# Minibinder design against a bacterial 4Fe-4S ferredoxin-type protein

The target is a bacterial 4Fe-4S ferredoxin-type domain-containing protein.

Target sequence: MKIMAVYIDQELCKSCKICINTCPKNVYAITHKVNKKGYNYVEAVREADCIACHKCEISCPDFVIHIEK

Starting minibinder: DDFVVIVLNILKGILAKAAKDDDPEEKKKAALYMDKLLDYFKEEGNEKVADFISKIAEKFKETGDAEEILKDVDDFLNN

All structures and changes in binding described here are computational predictions, not laboratory measurements.

1. Y33->V changes a tyrosine in the binder's second helix that hydrogen-bonds to the backbone of target I58. The mutant ranks worse than the starting design, which remains the current lead. It cannot be placed reliably on the target. Valine's short side chain cannot form that hydrogen bond, which may explain the loss.

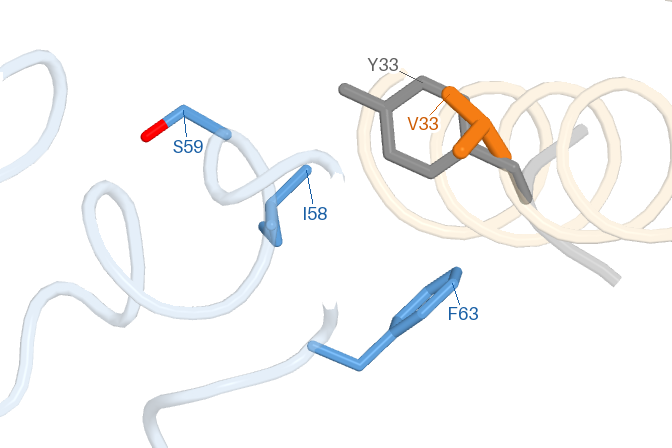
Y33->V near target I58, S59 and F63, with the old side chain gray, the new one orange and target residues blue. Here and below, any dashes link polar atoms that lie close in one sampled model; the text follows the consensus of the predictions, so the two can differ.

2. I6->V trims a residue in the binder's first helix that makes no consistent contact with the target. The modelled interaction is essentially unchanged, and the mutation is not kept. Valine does not engage the target either, so the missing methyl group probably matters little.

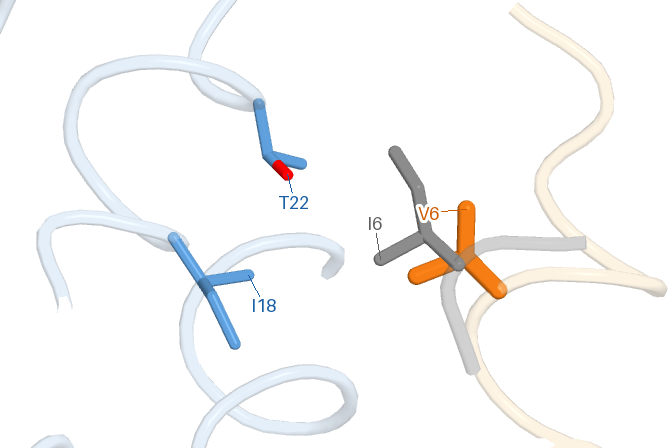
I6->V, shown with target I18 and T22.

3. K36->I replaces a lysine in the binder's second helix that lies against target I58 and F63. This mutant comes out behind in the prediction and is dropped. With no dependable bound structure, the cause is uncertain, but a β-branched side chain may lack the reach and flexibility of lysine, and it also removes a charge.

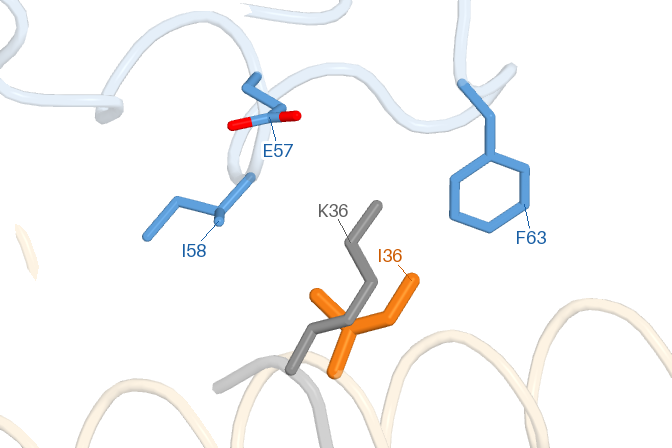
K36->I, shown with target E57, I58 and F63.

4. Y40->F removes the hydroxyl from a ring in the binder's second helix that rests on target I58. The modelled interaction gets stronger, and the mutant becomes the current lead. F40 touches target K55 as well as I58. Elsewhere, binder I14 meets target F63, while binder K29 loses its salt bridge to target D62. The gain may reflect this broader resettling of the interface more than the hydroxyl itself.

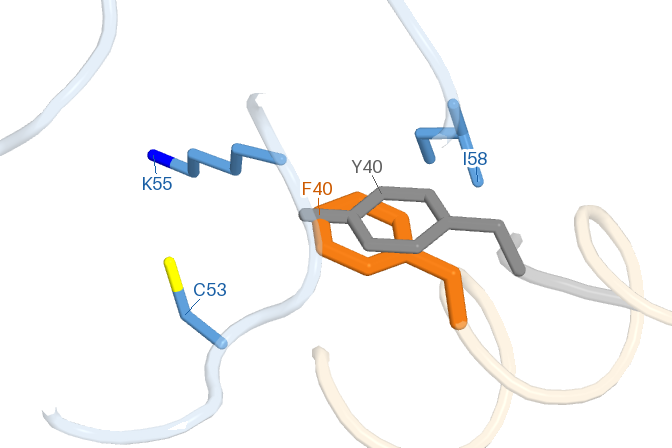
Y40->F, shown with target C53, K55 and I58.

5. Y33->I replaces the binder tyrosine that, in the current lead, both hydrogen-bonds to the backbone of target I58 and leans on target I58 and F63. The mutant ranks far worse and is discarded. Its position on the target is unresolved, as with valine, suggesting that a branched hydrocarbon cannot stand in for a longer, hydrogen-bonding side chain here.

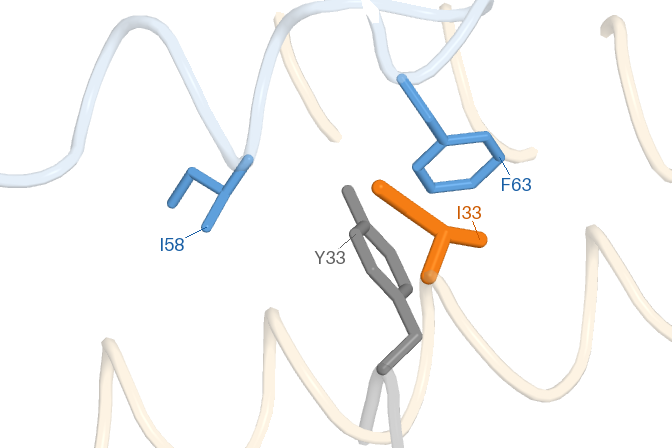
Y33->I, shown with target I58 and F63.

6. I10->L alters a residue in the binder's first helix that touches target S59, P61 and F63. The prediction puts the mutant about level with the current lead, so isoleucine stays. Leucine keeps S59 and P61 but loses F63, and its similar size and hydrophobicity seem to be enough.

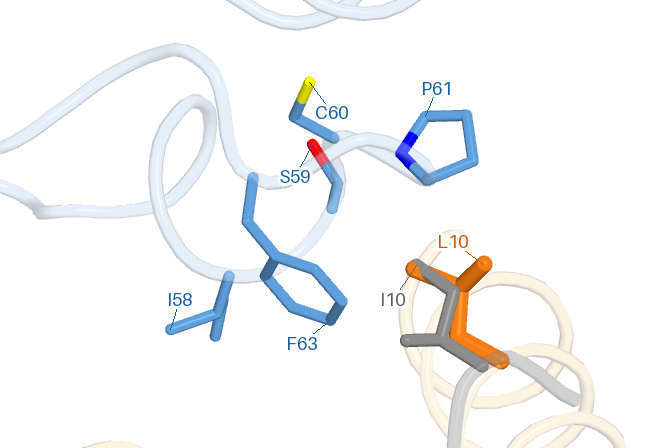
I10->L, shown with target I58, S59, C60, P61 and F63.

7. Y33->R exchanges the binder tyrosine, with its backbone hydrogen bond to target I58 and its packing against I58 and F63, for a long, charged residue. The mutant is expected to be a far stronger binder and takes over as the current lead. R33 preserves those contacts and adds a hydrogen bond to the backbone of target C60, while binder K36 now reaches target E57. Arginine likely suits the site because its guanidinium can donate to backbone carbonyls where the target helix gives way to a loop, while its stem covers hydrophobic surface.

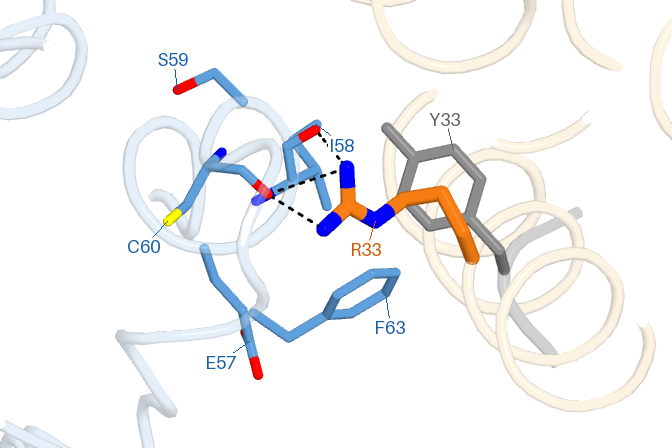
Y33->R, shown with target E57, I58, S59, C60 and F63.

8. I10->R puts a long, charged residue where the binder's isoleucine sits against target S59 and P61. The modelled interaction gets much weaker, and I10 is retained. No trustworthy complex emerges. Since leucine is tolerated, this spot probably prefers a compact nonpolar group to a bulky charge.

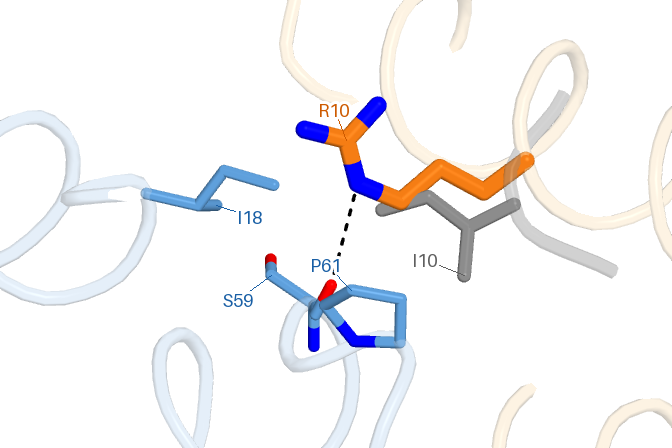
I10->R, shown with target I18, S59 and P61.

9. R33->W replaces the binder arginine that bonds to the backbone of target I58 and C60 and lies across I58 and F63. The mutant falls far behind in the prediction and is set aside. Tryptophan keeps the packing but loses the hydrogen bonds, the likely cause of the drop. Binder K29 and K36 also lose touch with target F63 and E57, respectively. New contacts from binder I6 to target S59, and from binder I10 to target C60 and F63, do not compensate.

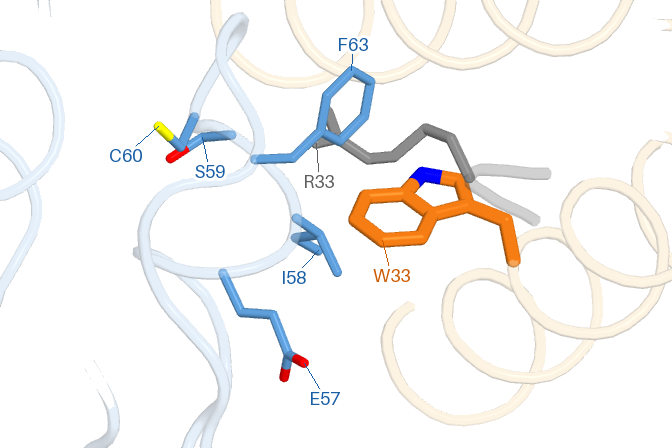
R33->W, shown with target E57, I58, S59, C60 and F63.

10. F40->Y restores the hydroxyl on the binder ring that contacts target K55 and I58. The mutant ranks about the same, and F40 stays. Tyrosine touches the same residues. Phenylalanine's earlier advantage is not seen with R33 present, so it may depend on the rest of the interface.

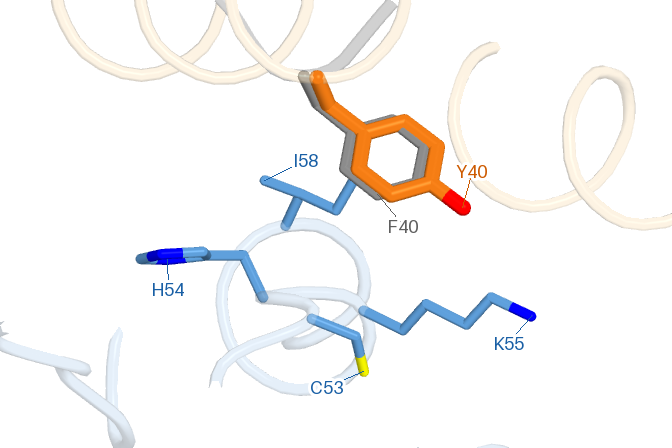
F40->Y, shown with target C53, H54, K55 and I58.

11. E26->L changes a glutamate in the binder's second helix that has no lasting contact with the target. The mutant comes out ahead in the prediction and is the new current lead. L26 settles against target F63, plausibly extending the hydrophobic cover around that loop residue in a way a carboxylate cannot.

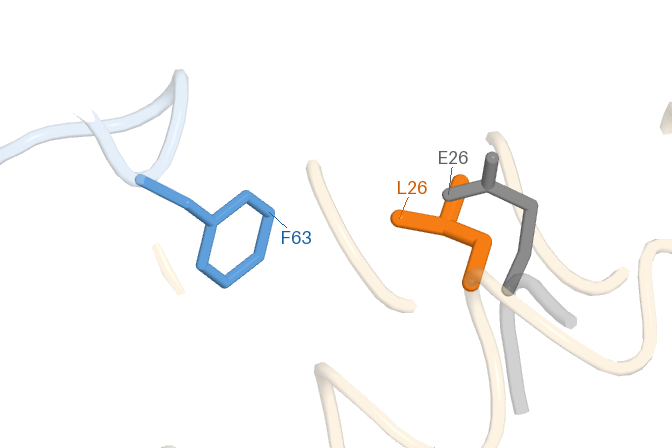
E26->L, shown with target F63.

12. R33->Y reverts the binder arginine, which now hydrogen-bonds to the backbone of target E57, I58 and C60 and still touches I58 and F63. A much weaker binder is predicted, so R33 remains. Tyrosine retains the packing but bonds only to I58, again pointing to arginine's wider hydrogen bonding as its advantage. Binder L26 loses target F63 and binder K36 loses target E57, although binder I6 and I10 pick up target S59 and F63, respectively.

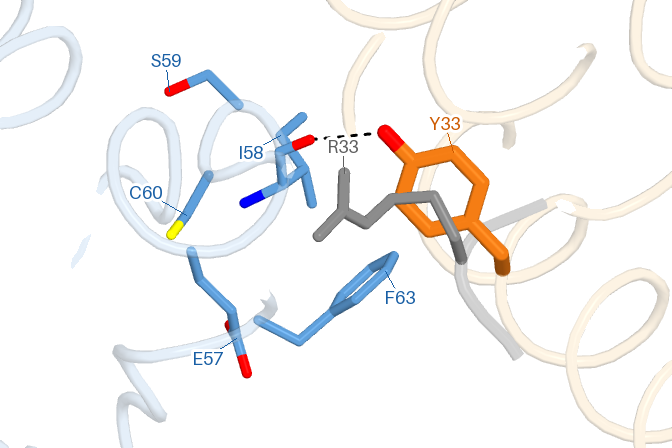
R33->Y, shown with target E57, I58, S59, C60 and F63.

13. F40->M swaps the binder ring lying on target K55 and I58 for a flexible, sulfur-containing chain. The modelled interaction weakens, and the mutation is not carried forward. Methionine keeps both neighbors and adds target H54, so the contacts alone do not explain the result. A flat, rigid ring may simply fit this surface better.

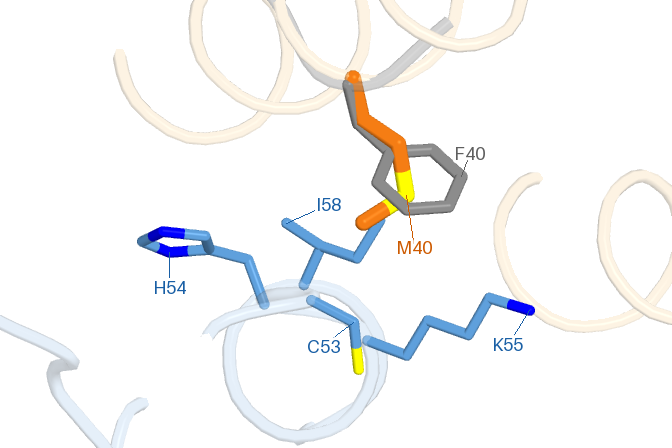
F40->M, shown with target C53, H54, K55 and I58.

14. F40->Y again adds a hydroxyl to the binder ring beside target K55 and I58, this time with binder L26 in place. The ranking hardly moves, and the current lead stands. Y40 makes the same contacts, consistent with the ring mattering more than its hydroxyl.

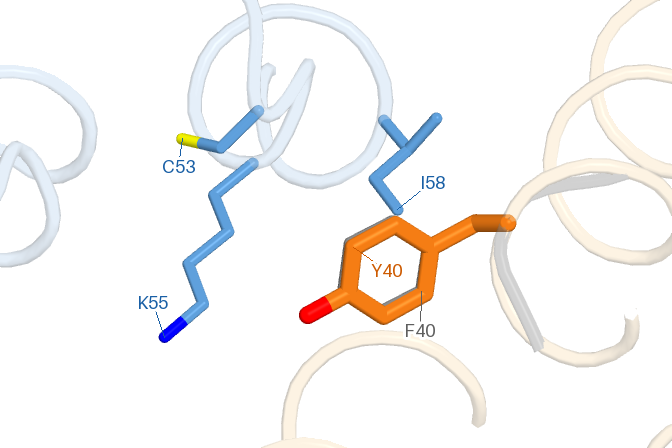
F40->Y, shown with target C53, K55 and I58.

15. V5->I enlarges a residue in the binder's first helix that has no regular partner on the target. Predicted binding is about the same, and valine is kept. Isoleucine finds no partner either, presumably because the position lies outside the interface.

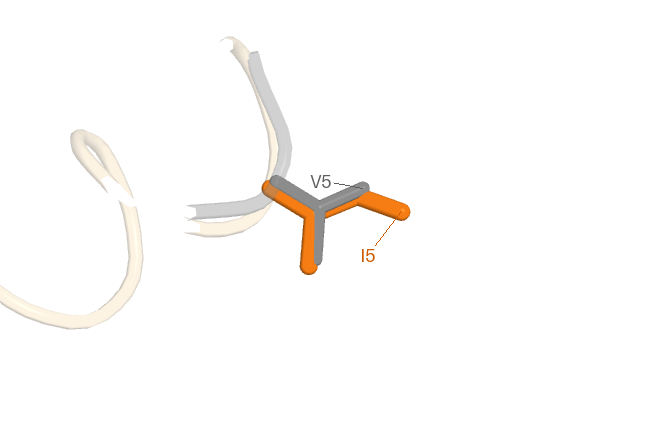
V5->I, with no target residue close enough to be drawn.

16. F3->K replaces a ring in the binder's first helix that covers target K55, I58 and S59. The mutant ranks far worse and is rejected. The prediction does not settle on a bound arrangement. Lysine probably gives up aromatic packing against the target helix, and it may also be repelled by target K55.

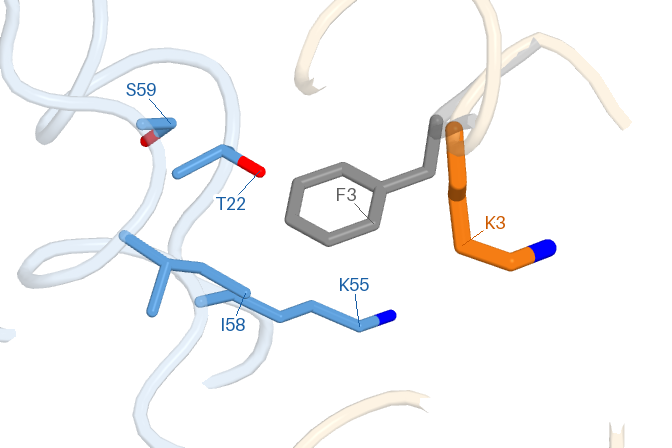
F3->K, with the mutant laid onto the earlier design's pose, shown with target T22, K55, I58 and S59.

17. F40->I substitutes a β-branched side chain for the binder ring touching target K55 and I58. The mutant is expected to bind far more weakly, leaving F40 in place. Isoleucine contacts target H54 and I58 but misses K55. Taken with the methionine result, this suggests that hydrophobicity is not enough here and that shape and reach also count.

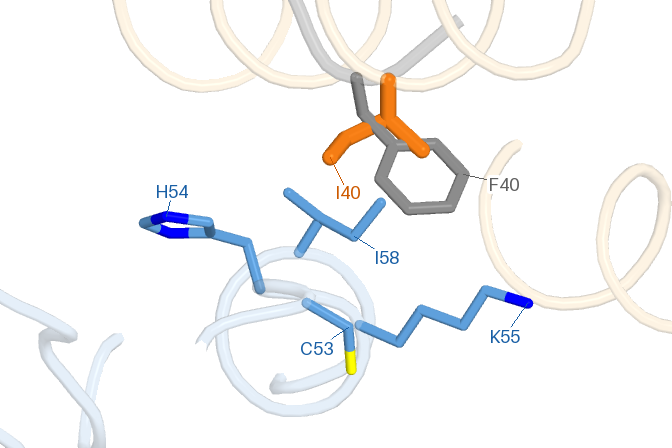
F40->I, shown with target C53, H54, K55 and I58.

18. L37->M changes a leucine in the binder's second helix that abuts target I58. The mutant and the current lead come out roughly even in the prediction, so L37 stays. Methionine also touches I58 and appears to supply equivalent nonpolar surface.

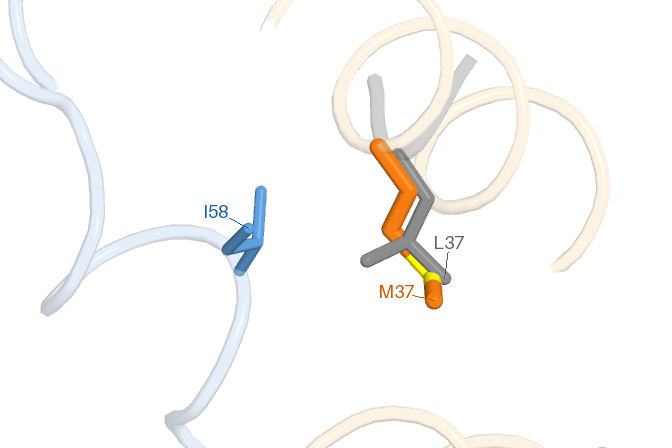
L37->M, shown with target I58.

The best design overall is mutant 11, which carries E26->L + Y33->R + Y40->F. It ranks far better than the starting design, and its interface is predicted with confidence.

Final minibinder: DDFVVIVLNILKGILAKAAKDDDPELKKKAALRMDKLLDFFKEEGNEKVADFISKIAEKFKETGDAEEILKDVDDFLNN

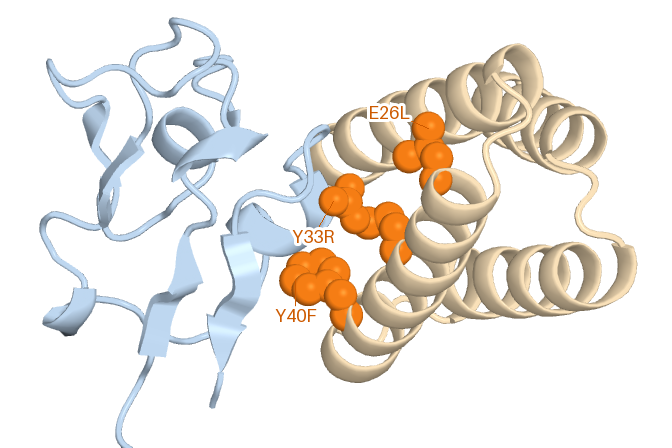
The whole final complex, with the target pale blue, the binder pale orange and the side chains that differ from the start as orange spheres.

The predictions favor a binder that surrounds target I58 and F63 with nonpolar surface and donates hydrogen bonds to the backbone of target E57, I58 and C60. Arginine at binder position 33 does both. Tyrosine and tryptophan rank far below it, and valine and isoleucine rank below tyrosine.

Against target K55 and I58, the predictions favor aromatic rings: phenylalanine at binder position 3, and phenylalanine or, with R33 present, tyrosine at 40. Medium-sized hydrophobic residues suit the other tested packing sites on the binder: leucine at 26 against target F63, isoleucine or leucine at 10 against target S59 and P61, and leucine or methionine at 37 against target I58. Binder K36, which forms a salt bridge with target E57 in the final model, is worth keeping. Conservative changes at binder positions 5 and 6 make little predicted difference, while the substitutions to avoid, beyond those at 33, are lysine at 3, arginine at 10, isoleucine at 36, and methionine or especially isoleucine at 40.